The target was an HTH psq-type domain-containing protein from Vibrio.

Target sequence: MLQKRTSGRPASDDKTIFAVYDQAKTYTNVSVAKQNGISLSTVSRFKRIVKNDPDRFQEYMTKEEYAVLKYKKDIKGK

Starting nanobody, numbered sequentially: QVQLVESGGGLVQAGGSLRLSCAASESIDSFGYMGWFRQAPGPEREFVATIRLKGGIEYYRNSVKGRFTISRDNAKNTVYLQMNNMKPEDTAVYYCAAILPGKRPRPSDVAYWGQGTQVTVSS

Backbone model:
């Protein structure tokens, strides 16, 4: 595979997306938005991206965190 | 009992740099987060920076982004805070913190605190 082209939301990398998701477990979405210089809707979107695709962010998760998100996604997607 | 020992504080001129170290008495891989909080005159310790030890994600208070860098050396069980372009408002006692897995990086959830090290930035 000779080159990768990011599509969709390419300006944000997986680390940044996961960081926002993780911060939102500690702080309100408003606070997370202010801390990161992003909109409230971007915070909500990043949280959804992680929750809908835990496999993509697996390298940032403990086994326990991954199992929880994977289980919740599997229940929701039935 | 886990002990955290801070070092590297002191007096610095505005625009200057300091590096703080926090050595843990056991492997830092056993924690969810490690990092730094600070307390200026006032009632509460405020978040400065943490590192999420799984994956190495770094988190910063907005006012220190681009100036401070958190890092770790797992072989030495040590976390560092490199503080550049320091400002008078960075003056505080800096506390190392360790947070257990499953807990959140906020003062009420910190499992172990260091003794604190004074950082003073003269204008």

All structures and binding effects here were computed and would need confirming by experiment.

The first design changed arginine 52 to glycine and glycine 55 to aspartate in CDR2, and arginine 104 to glutamine in CDR3. On the target, Arg52 had formed salt bridges with Asp22 and Glu65, Gly55 had grazed Glu59, and Arg104 had paired with Asp22. This binder was predicted to engage the target far less tightly than the starting design, which remained the template. No reliable pose emerged, perhaps because an acidic surface lost two positive partners and faced a new negative charge.

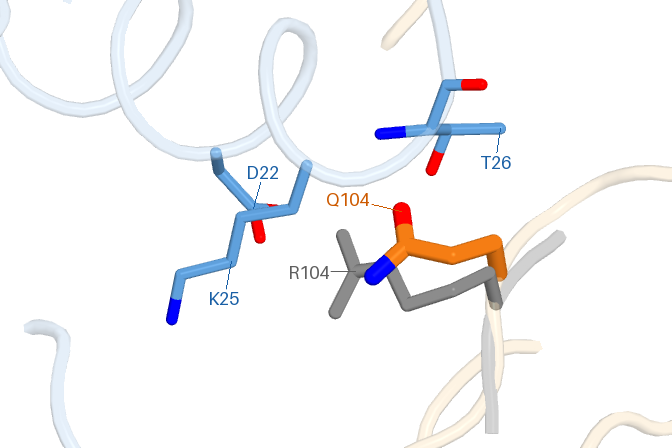
Arginine 104 to glutamine, overlaid on the earlier pose, with the old side chain gray, the new one orange and target Asp22, Lys25 and Thr26 blue. Each close-up shows one of several predicted models, with close polar atoms joined by dashes; the text goes by what most predictions agree on, which may be fewer bonds.

In CDR2, lysine 54 to isoleucine came with isoleucine 57 to leucine. Lys54 had rested on the target's Tyr60 and Met61, and Ile57 on its Lys15, Phe18, Ala19 and Tyr60. The variant performed far worse than the template in prediction. Ile54 added target Thr62, but Leu57 lost Tyr60 and the binder's Arg104 left Asp22, suggesting a shifted fit.

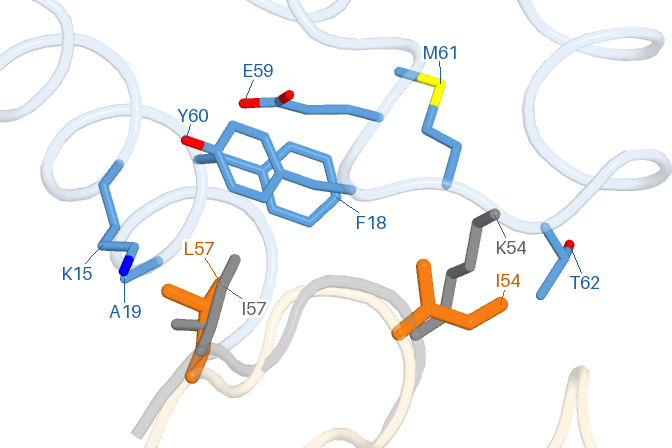
Lysine 54 to isoleucine and isoleucine 57 to leucine, near target Phe18, Tyr60 and Met61.

Next came glycine 55 to arginine, at a barely contacting position, and arginine 104 to tyrosine, where the arginine had touched target Asp22, Lys25 and Thr26. The binder likely ranked below the template. Arg55 hydrogen-bonded to the target's Glu59 backbone, but Tyr104 kept only Lys25, apparently a poor trade.

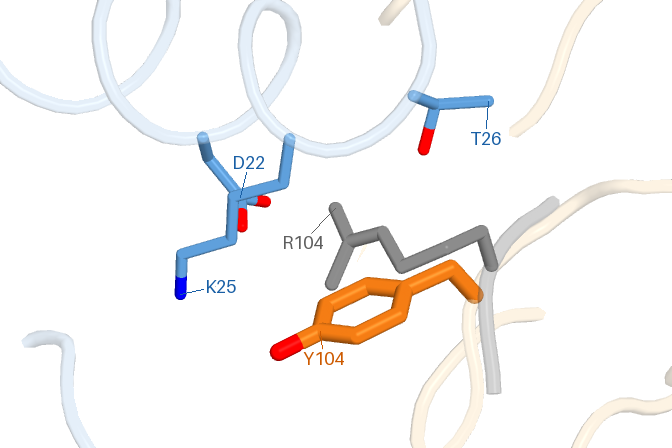
Arginine 104 to tyrosine, near target Asp22, Lys25 and Thr26.

Tyrosine 33 to lysine in CDR1 accompanied proline 105 to tyrosine in CDR3. Tyr33 had hydrogen-bonded to target Asp22, while Pro105 had brushed Thr26 and Tyr27. Grafting these edits onto the template improved its predicted grip, and this design became the template. Lys33 formed a salt bridge with Asp22 as the binder's Arg104 released it, and Tyr105 packed on Thr26 and Tyr27. Either charge pairing or the larger aromatic surface could have helped.

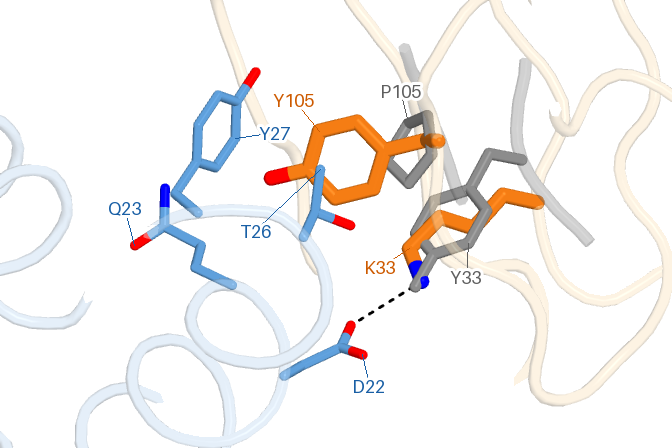
Tyrosine 33 to lysine and proline 105 to tyrosine, near target Asp22, Thr26 and Tyr27.

Another design changed arginine 52 to leucine, lysine 54 to leucine and, in CDR3, glycine 102 to aspartate. Arg52 had bridged the target's Asp22 and Glu65, Lys54 had covered Glu59 through Met61, and Gly102's backbone had bonded to Glu65. Set against the template, its computed binding was far inferior. It found no dependable pose, plausibly because all three edits made the binder more negative opposite acidic residues.

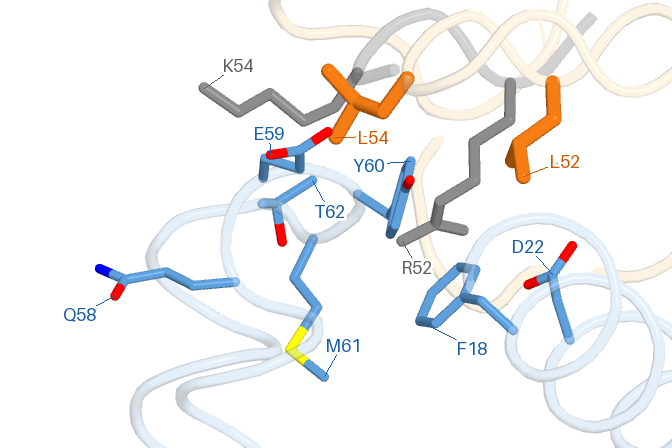
Arginine 52 to leucine and lysine 54 to leucine, near target Asp22, Tyr60 and Met61.

Glycine 32 to alanine in CDR1 and lysine 103 to glycine in CDR3 altered residues lacking steady target contacts. This form was expected to grip less tightly than the template. Ala32 skimmed target Thr62 and Glu65, while the binder's Arg106 lost its packing on Thr26 and its Arg52 neared the like-charged Lys25. The contacts offered no clear cause.

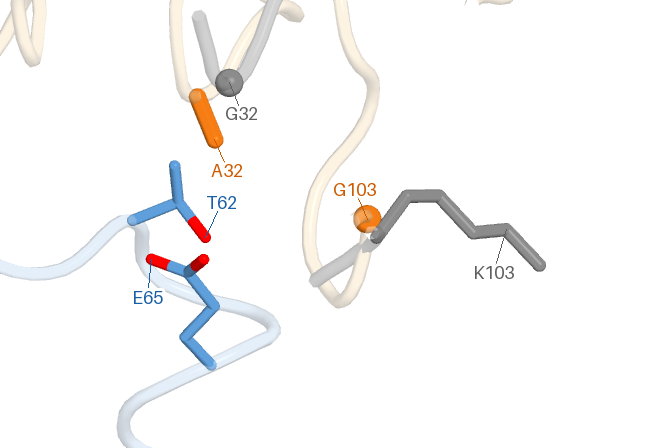
Glycine 32 to alanine and lysine 103 to glycine, with target Thr62 and Glu65.

Within CDR3, lysine 103 to proline, arginine 104 to glycine and tyrosine 105 to methionine came together. Lys103 had made no lasting contact, Arg104 had lain on target Lys25 and Thr26, and Tyr105 on Thr26 and Tyr27. The binder was predicted to engage much less tightly than the template. Pro103 reached Lys25, Met105 shifted to Gln23 and Tyr27, and the binder's Gly102 lost its bond to Glu65, suggesting an unfavorable loop rearrangement.

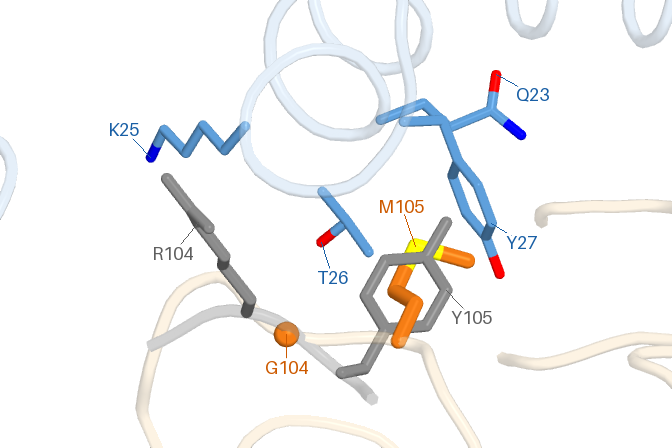
Arginine 104 to glycine and tyrosine 105 to methionine, near target Gln23, Thr26 and Tyr27.

Arginine 52 to histidine was paired with tyrosine 59 to serine, also in CDR2. Both original residues had bonded to target Asp22, and Tyr59 had also packed on Ala19 and Gln23. The variant performed much worse than the template in the modelling. No trustworthy pose appeared, probably because the shorter side chains could not span those contacts.

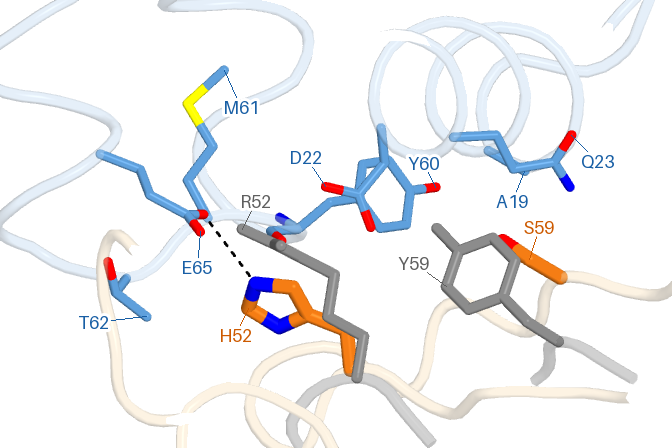
Arginine 52 to histidine and tyrosine 59 to serine, near target Asp22, Gln23 and Glu65.

Glycine 32 to alanine returned alongside arginine 104 to glycine. Gly32 had lacked stable contacts, whereas Arg104 had leaned on target Lys25 and Thr26. The binder likely ranked above the template, and replaced it. Both new residues touched the target only lightly, and the binder's Tyr59 moved from Ala19 and Asp22 toward Tyr27. Removing a bulky positive group beside Lys25 may have let the binder settle. Each edit had appeared in a losing design, so their partners evidently mattered.

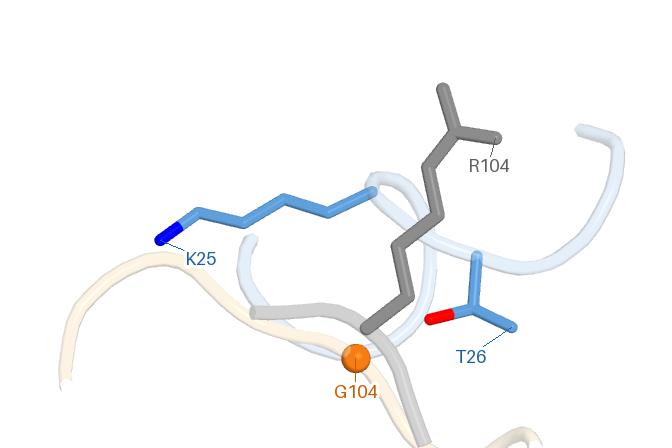
Arginine 104 to glycine, near target Lys25 and Thr26.

Arginine 52 to histidine was then combined with glycine 102 to tryptophan. Both old residues had bonded to target Glu65, and Arg52 also to Asp22 and the Tyr60 backbone. Grafting them in greatly loosened the template's modelled grip. His52 touched only Asp22, and Trp102's packing on target Glu65, Val68 and Leu69 apparently could not replace the lost salt bridges.

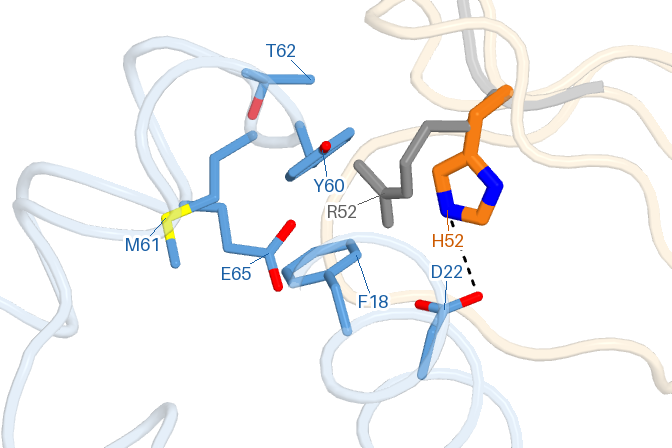
Arginine 52 to histidine, near target Asp22, Tyr60 and Glu65.

Arginine 52 to tyrosine came with proline 101 to threonine in CDR3. Besides its salt bridges, Arg52 had packed on target Phe18 and Tyr60, while Pro101 had met Thr62, Glu64 and Glu65. Compared with the template, predicted binding was far inferior. The pose was unresolved; tyrosine offered no positive charge, and threonine may have slackened the loop.

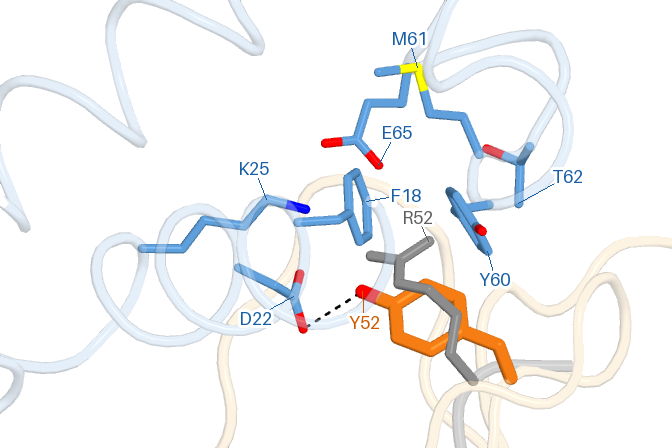
Arginine 52 to tyrosine, near target Phe18, Asp22 and Glu65.

The next edits were lysine 54 to valine and glycine 55 to tyrosine. Lys54 had packed on target Tyr60 and Met61, and Gly55's backbone had bonded to Lys15. This form was computed to grip far less tightly than the template. Val54 added Thr62 and Tyr55 covered Lys15, Glu59 and Tyr60, but the binder's Arg52 and Ile57 each lost packing, hinting that CDR2 had been displaced.

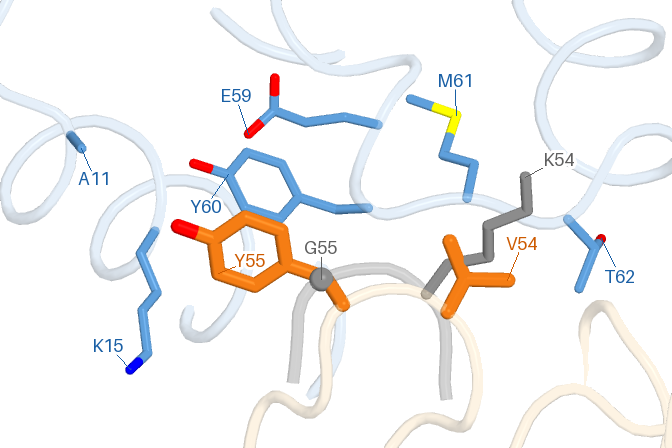
Lysine 54 to valine and glycine 55 to tyrosine, near target Lys15, Tyr60 and Met61.

Tyrosine 59 to phenylalanine was joined by leucine 100 to arginine and lysine 103 to glycine in CDR3. Only Tyr59 had held steady target contacts, packing on Gln23 and Tyr27 and hydrogen-bonding to Gln35. The binder was expected to engage more tightly than the template, and took its place. Phe59 packed on all three, Arg100 stayed clear, and Gly103 grazed Asp22 and Lys25. The ring seemed sufficient without its hydroxyl, though no single edit could be credited.

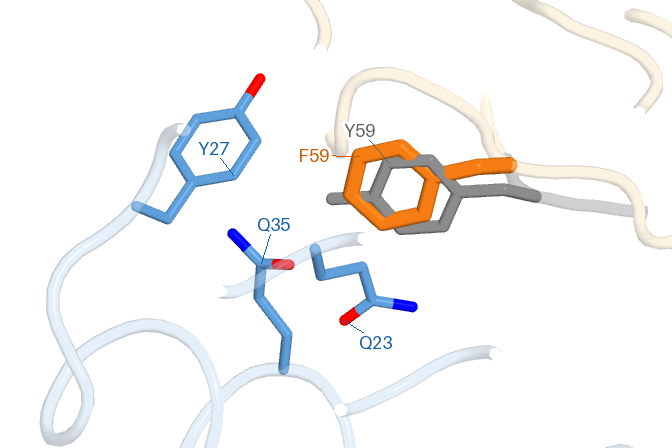
Tyrosine 59 to phenylalanine, near target Gln23, Tyr27 and Gln35.

In CDR1, aspartate 29 to threonine and serine 30 to threonine changed residues that had scarcely touched target Thr62. The variant was predicted to perform on par with the template, which was kept. Thr29 lost touch and Thr30 stayed marginal, as befitted peripheral positions.

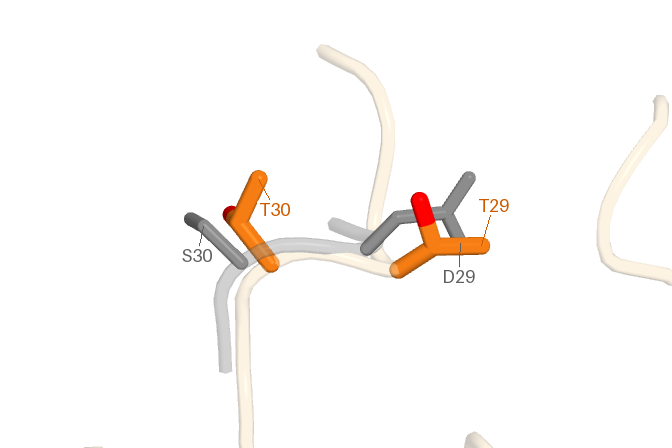
Aspartate 29 to threonine and serine 30 to threonine, with no target residue close enough to draw.

Lysine 33 to tyrosine and tyrosine 105 to phenylalanine altered two partners of target Asp22, which had made a salt bridge and a hydrogen bond respectively. The binder likely ranked below the template. Tyr33 still hydrogen-bonded to Asp22, while Phe105 kept its packing but could not bond there. Weaker polar pairing with that carboxylate probably explained the drop.

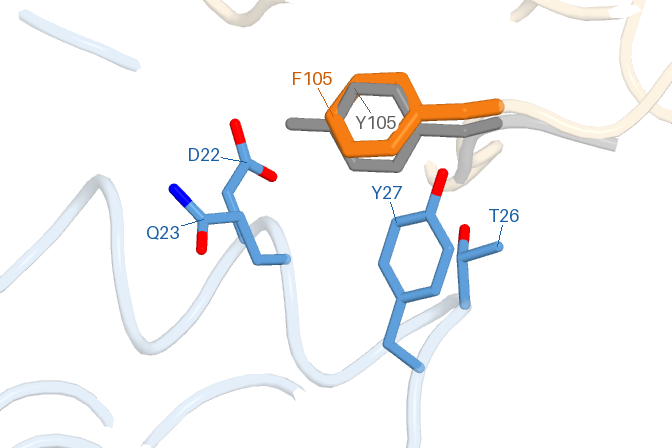
Tyrosine 105 to phenylalanine, near target Asp22, Gln23, Thr26 and Tyr27.

Isoleucine 57 to valine came with glycine 104 to leucine and arginine 106 to glutamate in CDR3. Ile57's target contacts had included Phe18, Gly104 had skimmed Lys25 and Thr26, and Arg106 had bonded to the Thr26 backbone. Grafting these on sharply loosened the template's predicted grip. The shorter Val57 lost Phe18, while Leu104 and Glu106 moved onto Tyr27, suggesting that both loops sat less well.

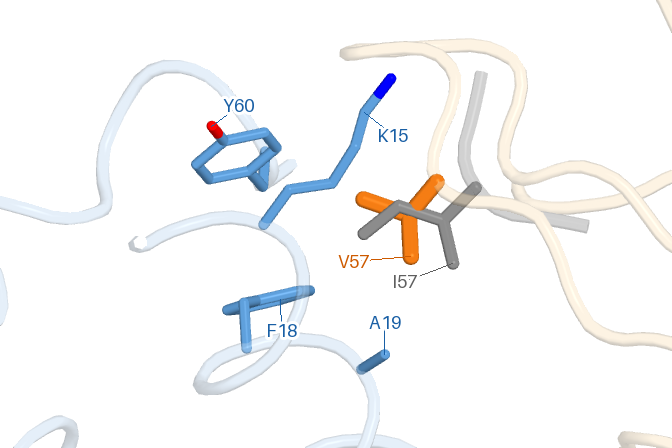
Isoleucine 57 to valine, near target Lys15, Phe18, Ala19 and Tyr60.

Another design combined serine 30 to asparagine, phenylalanine 59 to tyrosine and glycine 103 to aspartate. Phe59 had packed on target Gln23, Tyr27 and Gln35, while Ser30 had brushed Thr62 and Gly103 had brushed Asp22 and Lys25. Set against the template, its modelled binding was much inferior. Tyr59 kept the same partners, and the other two lost contact. Repulsion between Asp103 and the target's Asp22 was possible, but the contacts explained little.

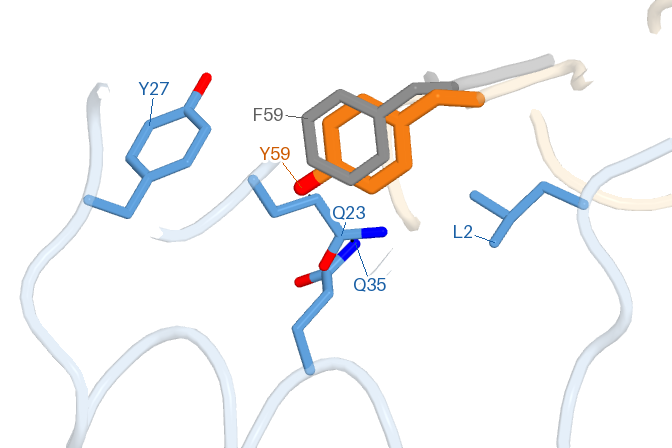
Phenylalanine 59 to tyrosine, near target Gln23, Tyr27 and Gln35.

Arginine 52 to leucine and glycine 102 to aspartate reappeared with glycine 55 to tryptophan. Arg52 and Gly102 had both held target Glu65, and Gly55 had lain near Lys15, Glu59 and Tyr60. This form was expected to grip far less tightly than the template. No convincing pose formed, consistent with lost charge pairing and added bulk.

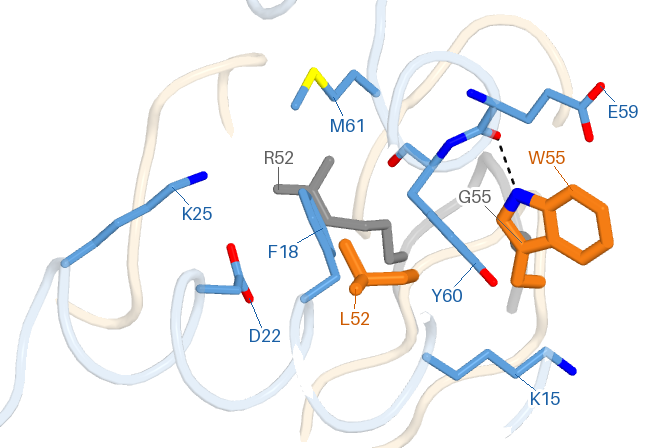
Arginine 52 to leucine and glycine 55 to tryptophan, near target Lys15, Asp22 and Tyr60.

Phenylalanine 31 to asparagine in CDR1 accompanied arginine 52 to threonine. Phe31 had only grazed target Thr62, whereas Arg52 had linked Asp22 and Glu65. The binder was predicted to engage much less tightly than the template. Its pose was uncertain, probably because a short, neutral threonine could not bridge the two acids.

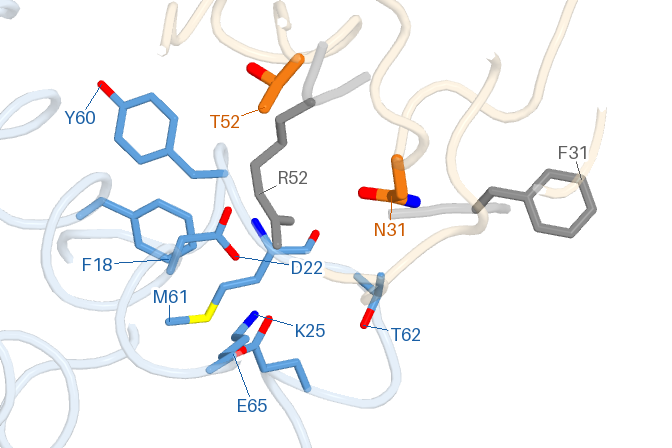
Phenylalanine 31 to asparagine and arginine 52 to threonine, with target Asp22, Tyr60 and Glu65.

The best design was therefore the template carrying Ala32, Lys33, Phe59, Arg100, Gly103, Gly104 and Tyr105. It had a confidently modelled interface and was predicted to bind far better than the start.

Final sequence: QVQLVESGGGLVQAGGSLRLSCAASESIDSFAKMGWFRQAPGPEREFVATIRLKGGIEFYRNSVKGRFTISRDNAKNTVYLQMNNMKPEDTAVYYCAAIRPGGGYRPSDVAYWGQGTQVTVSS

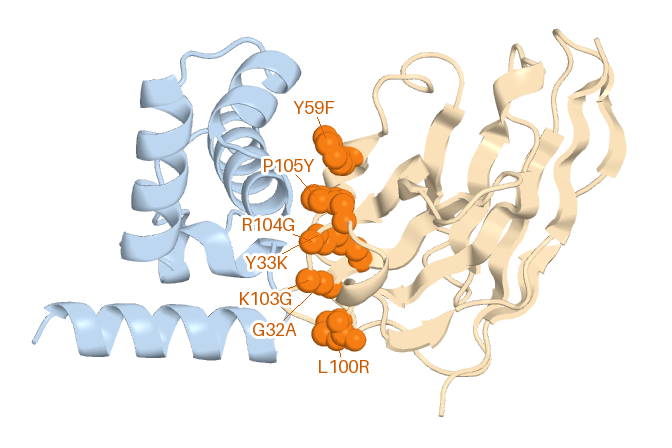
The final complex, with the target pale blue, the binder pale orange and side chains differing from the start as orange spheres.

Overall, the predictions favored positive and hydrogen-bonding groups around the target's helical Asp22 and Glu65. The binder's Arg52 bridged both, and every design replacing it fared far worse, although always with other edits. Its Lys33 and Tyr105 hydroxyl completed the pairing with Asp22, and its Gly102 backbone held Glu65.

Around that core, the predictions favored close packing: binder Ile57 on target Phe18 and Ala19, Lys54 on Tyr60 and Met61, Pro101 on Glu64 and Glu65, aromatic rings at 59 and 105 on Gln23 and Tyr27, and Arg106 on Thr26. Glycines at binder positions 103 and 104 suited the final combination. Designs with acidic residues at 55, 102, 103 or 106, bulk at 55 or 102, or aliphatic replacements at 54 or 57 were all disfavored, though none of those edits was tested alone.